A histidine, set on a strand between a hydrophobic patch and an arginine-bearing loop, marked the site on the YraN family protein addressed by a 74-residue helical minibinder. All structures and outcomes described here were computed, with each predicted complex judged at its interface, and none was measured.

Target sequence: MSVNITTDTTQKIGRNGEAAAARFLEQRGYAIVAANWRNGRDGEIDLIATIDDLIVFVEVKTRRRIGAHGALEAVSPLKLARMQRVALAWLAHAGELSARYRFDVIGVHVAPGLEPAFAWLQDVAQ

Starting binder: MTILEMLLARLREIKAEIERLKAIIEDLDEQIEANLGGDPEKLARLYQEKSDAVVALFALYEAYHEISKMARRQ

The starting binder lay against the target mainly through its second helix. Binder K50 and V54 met that histidine, target H109, while binder F58 covered the neighbouring strands and E62, H65 and K69 hydrogen-bonded to the target backbone. From the first helix, D29 reached target R65. Each variant carried one replacement in the best design so far.

F58D, in the binder's second helix, was predicted to be severely damaging relative to the starting design. The phenylalanine had rested on target I66 and the strand segments G107 to H109 and A117 to A119. With aspartate, no reliable binding arrangement emerged, probably because a small, charged group cannot cover this largely nonpolar surface.

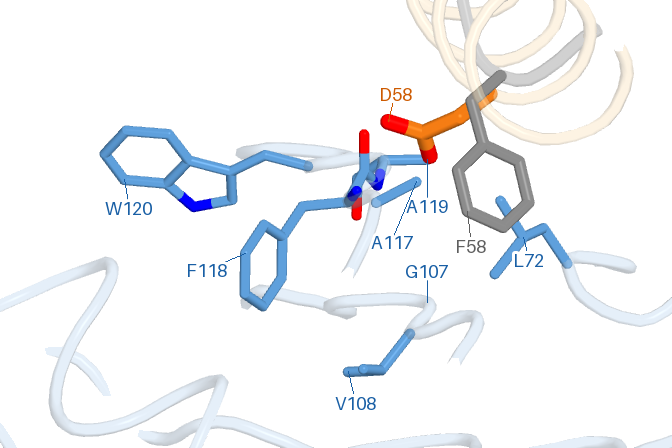
F58D laid onto the earlier pose near target V108, F118 and A119, with the old side chain gray, the new one orange and target residues blue. The close-ups each come from a single predicted structure, whose polar contacts are dashed; the text counts only contacts that most of the models share.

V54H was expected to hurt greatly. One helical turn from F58, the valine had leaned against target H109, and the histidine variant could not be placed with confidence. A larger, more polar ring may have been hard to accommodate there.

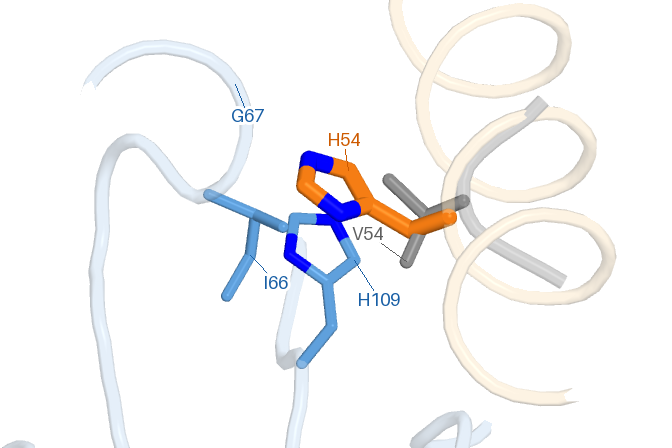
V54H superimposed on the earlier pose, with target I66, G67 and H109.

At the adjacent position, V55A was also predicted to be highly damaging. The valine had only grazed target A117, yet trimming it left the binding mode uncertain. So light a contact did not explain the loss.

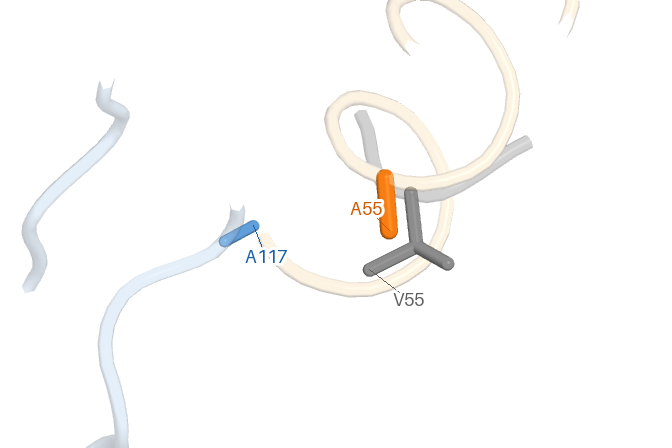
V55A laid onto the earlier pose beside target A117.

H65Y, further along the second helix, was expected to hurt substantially. The histidine had lain against target L121 and V124 and hydrogen-bonded to the backbone of Q122. The variant bound in a different orientation in the model, with its tyrosine on target P112, which suggested that the larger ring fitted poorly in the original location.

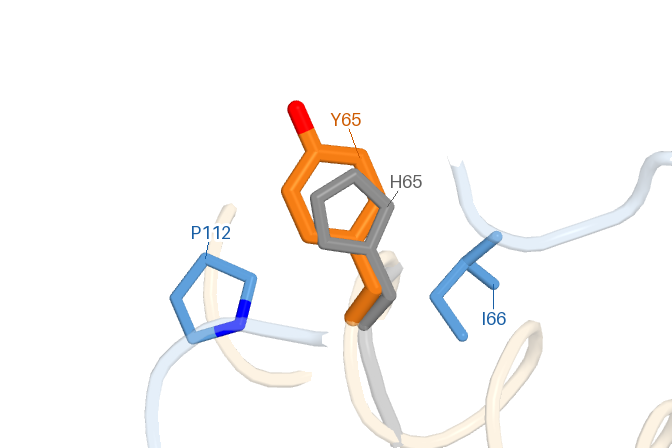
H65Y with the old binder laid onto the new pose, near target I66 and P112.

R72D, near the binder's C-terminus, was predicted to be damaging. The arginine had brushed target Q126, whereas the aspartate found no lasting partner and the binder sat differently. Repulsion from the acidic end of the target chain was a possible cause.

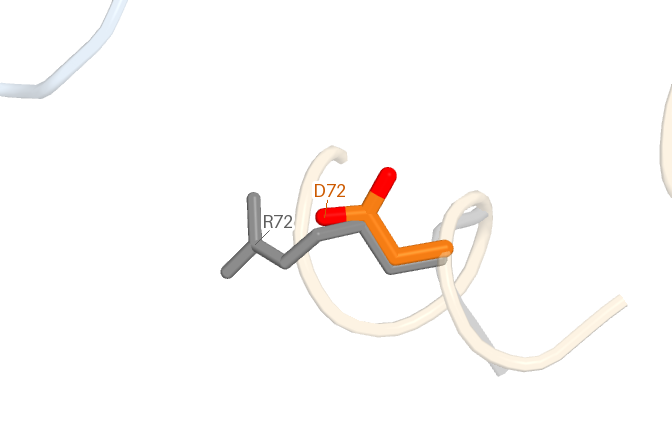
R72D with the old binder laid onto the new pose and no target residue close enough to draw.

D29E, in the first helix, was predicted to be advantageous. Aspartate had simply rested on target R65. Glutamate kept that contact, added one with I66 and hydrogen-bonded to the backbone of I66 and G67. Its extra methylene apparently brought the carboxylate within reach of the target loop's amide groups, which are natural partners for an acid. The replacement was carried forward.

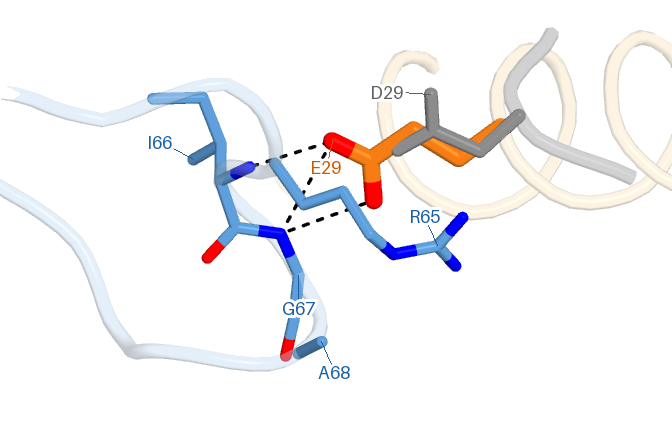
D29E beside target R65, I66, G67 and A68.

Added to the D29E design, S51I was expected to hurt badly. This second-helix serine had made only glancing contact with target L114, and isoleucine left no dependable model of the complex. The branched side chain may have crowded the interface, although the contacts did not establish this.

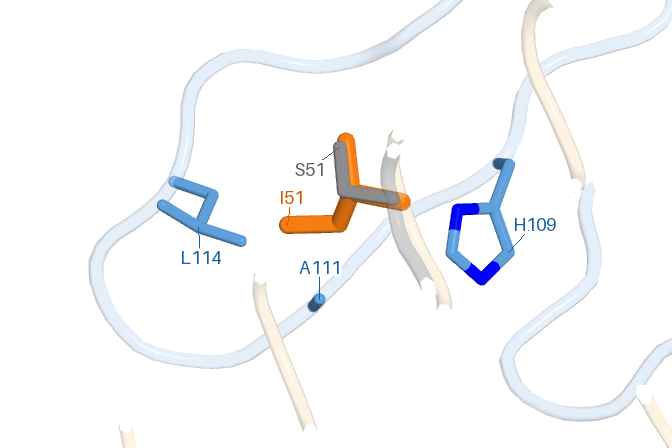
S51I superimposed on the earlier pose, with target H109, A111 and L114.

H65N was expected to help. Asparagine gave up the histidine's contact with target V124 but still met L121 and the backbone of Q122, and binder K69 gained a contact with target D123. Taken with the tyrosine result, this suggested that a compact polar side chain suited position 65, supplying the hydrogen bond with little bulk. D29E+H65N became the best design so far.

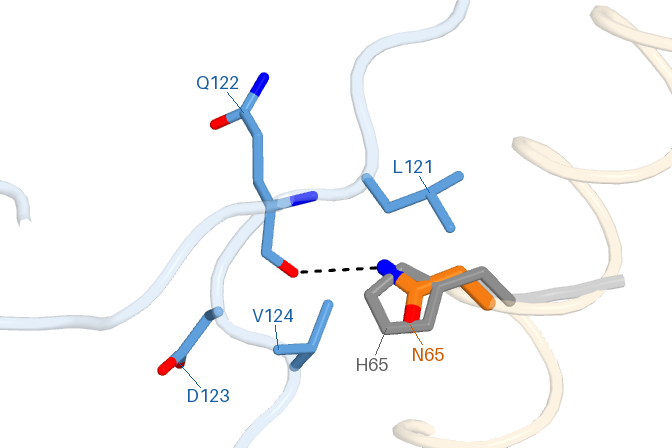
H65N beside target L121, Q122, D123 and V124.

Against that design, E33R was predicted to be strongly damaging. The first-helix glutamate had formed a salt bridge with target R65, and after the charge reversal the binder had no well-defined position. An attraction had presumably become a repulsion between arginines.

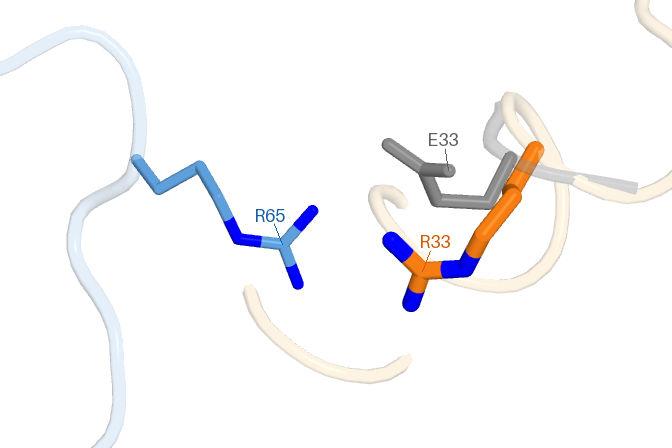
E33R laid onto the earlier pose beside target R65.

E62K, in the second helix, was expected to hurt. The glutamate had lain across target A119 and L121 while hydrogen-bonding to the backbone of W120, but lysine only skimmed W120 and L121. A likely reason was that lysine cannot accept a hydrogen bond from a backbone amide.

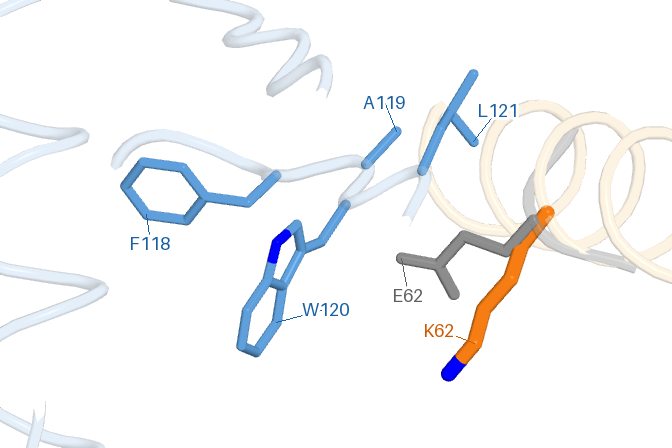
E62K beside target F118, A119, W120 and L121.

V54K was predicted to be very damaging. In the best design so far, the valine nestled against both target I66 and H109, and lysine yielded no convincing complex. As with histidine, a larger and more polar side chain seemed ill suited to this close nonpolar contact.

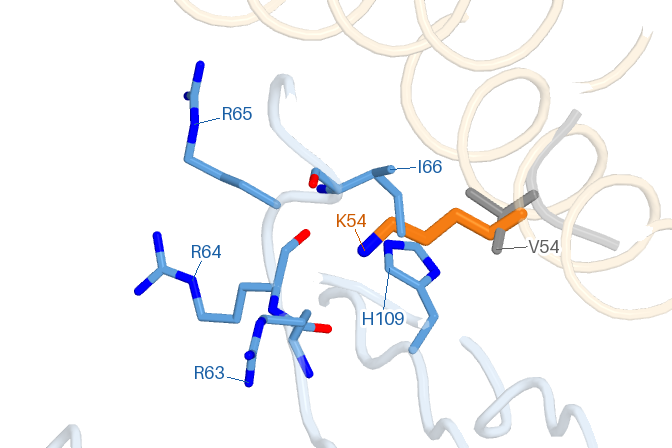
V54K superimposed on the earlier pose, with target R63 to I66 and H109.

The reversion E29D, with N65 retained, was expected to hurt greatly. In this background the glutamate lay against target R65, formed a salt bridge with it and hydrogen-bonded to the I66 backbone. Aspartate preserved the charge but left the binder's placement unresolved, again pointing to the importance of reach.

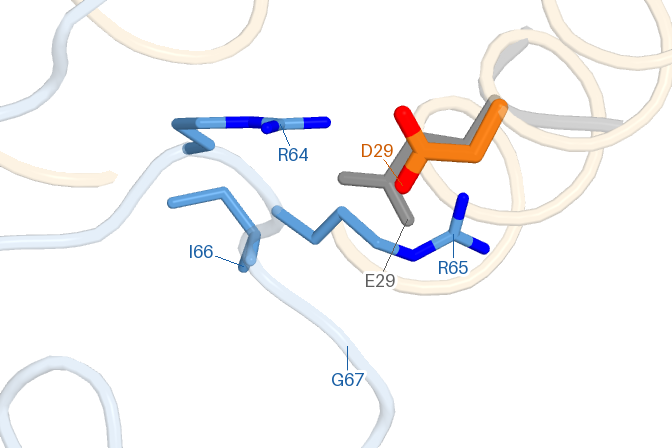
E29D laid onto the earlier pose near target R64, R65, I66 and G67.

E62Q was predicted to be severely damaging. Glutamine is close to glutamate in shape, yet the contacts with target A119, W120 and L121 gave way to an uncertain binding mode. The charged carboxylate may have been a better partner for the W120 backbone than a neutral amide.

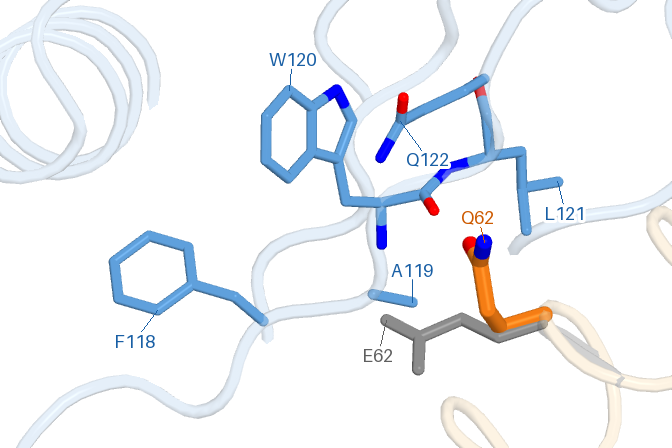
E62Q superimposed on the earlier pose, alongside target F118 to Q122.

One turn further on, E66Q was likewise expected to hurt substantially. The glutamate had scarcely reached target Q122, but its neutral counterpart gave no trustworthy arrangement of the two chains. The contacts offered no clear reason.

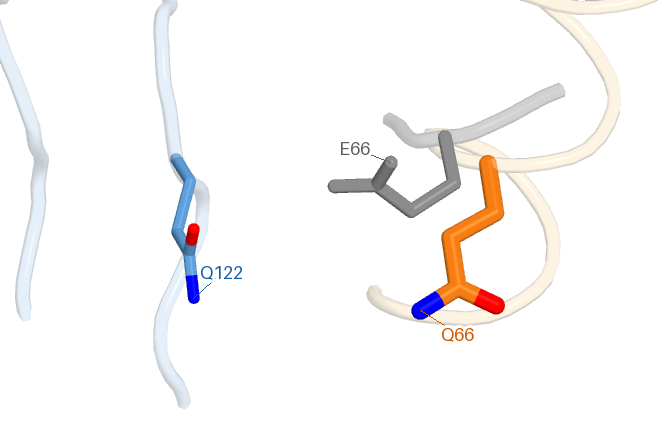
E66Q beside target Q122.

In the first helix, E26H was predicted to be highly damaging. Glutamate had rested on target G67, whereas histidine made no persistent contact. The binder shifted, losing both the salt bridge from its E33 to target R65 and the contact of its K50 with target H109. Position 26 thus appeared to influence the seating of both helices.

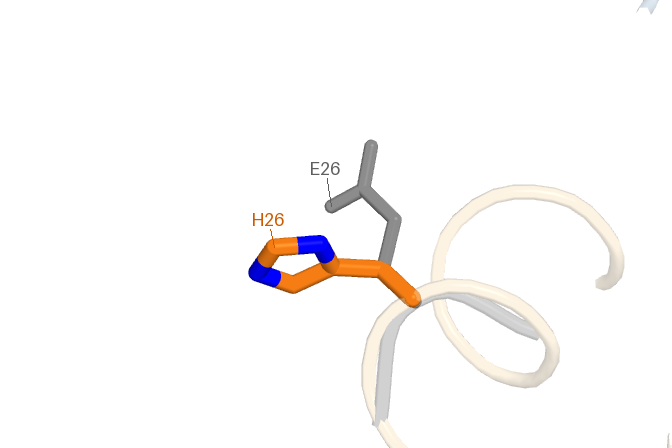
E26H with the old binder laid onto the new pose and no target residue near enough to show.

Y61R was expected to hurt badly. The tyrosine, on the second helix, had covered target L72, and the arginine variant could not be positioned reliably. A flexible, charged side chain was probably a poor substitute for a ring against leucine.

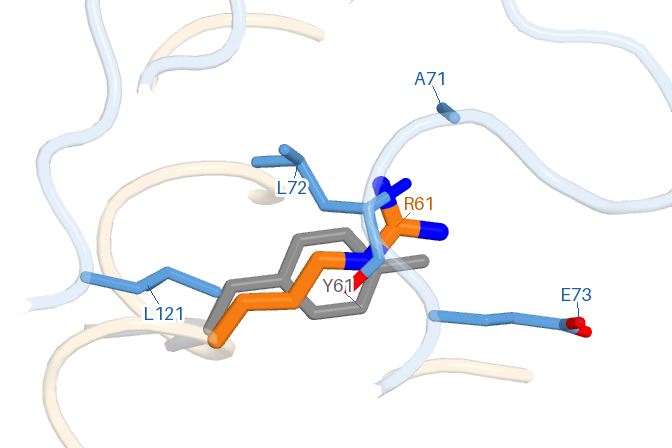
Y61R laid onto the earlier pose near target A71, L72, E73 and L121.

The more conservative Y61F was also predicted to be strongly damaging. Phenylalanine retained the ring that had met target L72, but the complex was again poorly defined. This implied that the hydroxyl mattered too, although no hydrogen bond to the target was seen that would explain it.

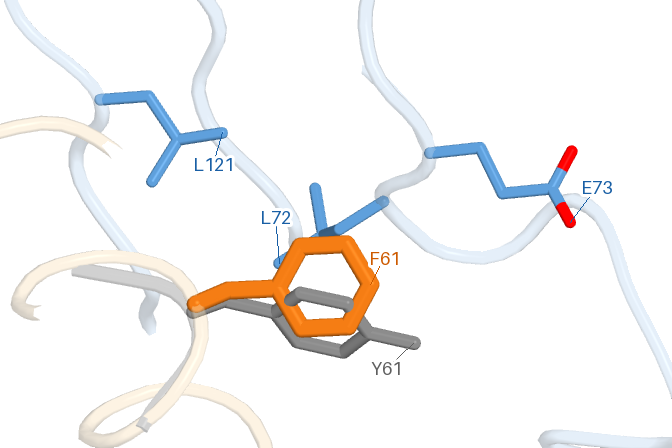
Y61F superimposed on the earlier pose, with target L72, E73 and L121.

E29W was expected to hurt severely. It removed the carboxylate that had engaged target R65 and the I66 backbone, and no credible binding geometry remained. With aspartate also disfavored, the target loop seemed to call for both negative charge and sufficient length.

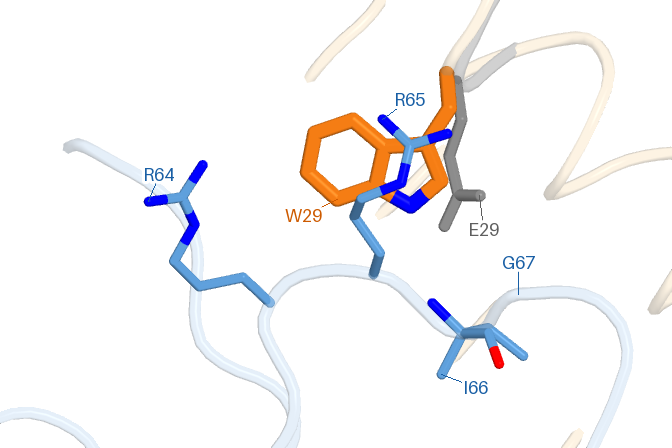
E29W laid onto the earlier pose beside target R64, R65, I66 and G67.

E62R was predicted to be damaging. Arginine still touched target L121 but lost the A119 contact and the hydrogen bond to W120. Elsewhere, binder E33 lost its salt bridge to target R65, and binder F58 its contact with target V108. Every replacement at position 62 was consistent with a need for the carboxylate, though the contacts did not explain why glutamine fared worse than the positive residues.

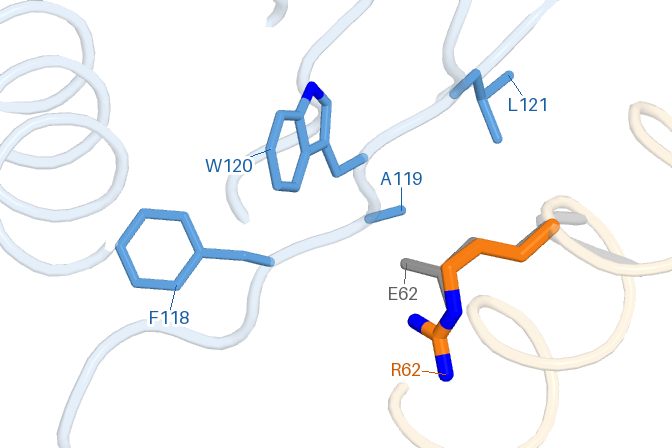
E62R beside target F118, A119, W120 and L121.

The best design overall was D29E+H65N, which had a confidently modelled interface and was predicted to be far better than the starting binder.

Final binder: MTILEMLLARLREIKAEIERLKAIIEDLEEQIEANLGGDPEKLARLYQEKSDAVVALFALYEAYNEISKMARRQ

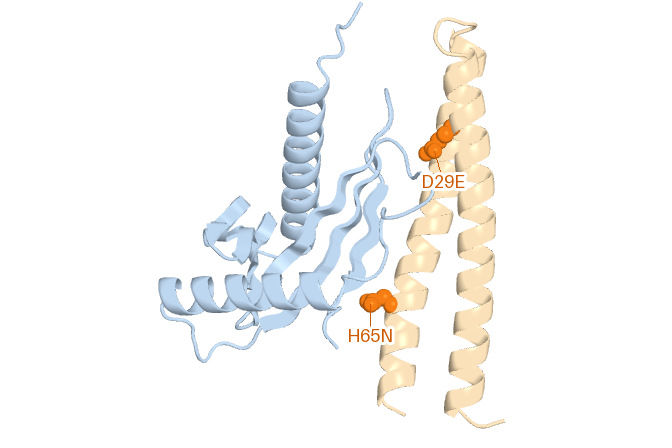
The final complex, with the target pale blue, the binder pale orange and the side chains changed by D29E+H65N as orange spheres.

The predictions favored a binder that held both the target's strands and its R65 loop. On the strands and the nonpolar residues beside them, this meant a large hydrophobic ring at binder position 58, a compact valine at 54 against target I66 and H109, and tyrosine in particular at 61 over target L72. Along the target backbone at W120 and Q122, the preferred partners were glutamate at 62 and a small polar asparagine at 65. At the loop, the predictions favored glutamates on the first helix: E29 to reach the backbone, E33 to pair with target R65 and E26 against target G67. Binder K22, I25, Y47, K50 and K69 also contacted the target but were not varied.

The predictions argued against charge at binder positions 54 and 58, added bulk at 51, 54 and 65, a shorter acid at 29, and neutralizing or reversing the interface glutamates. They also favored keeping V55, E66 and R72, whose faint contacts when tested had given little warning of the cost of replacing them.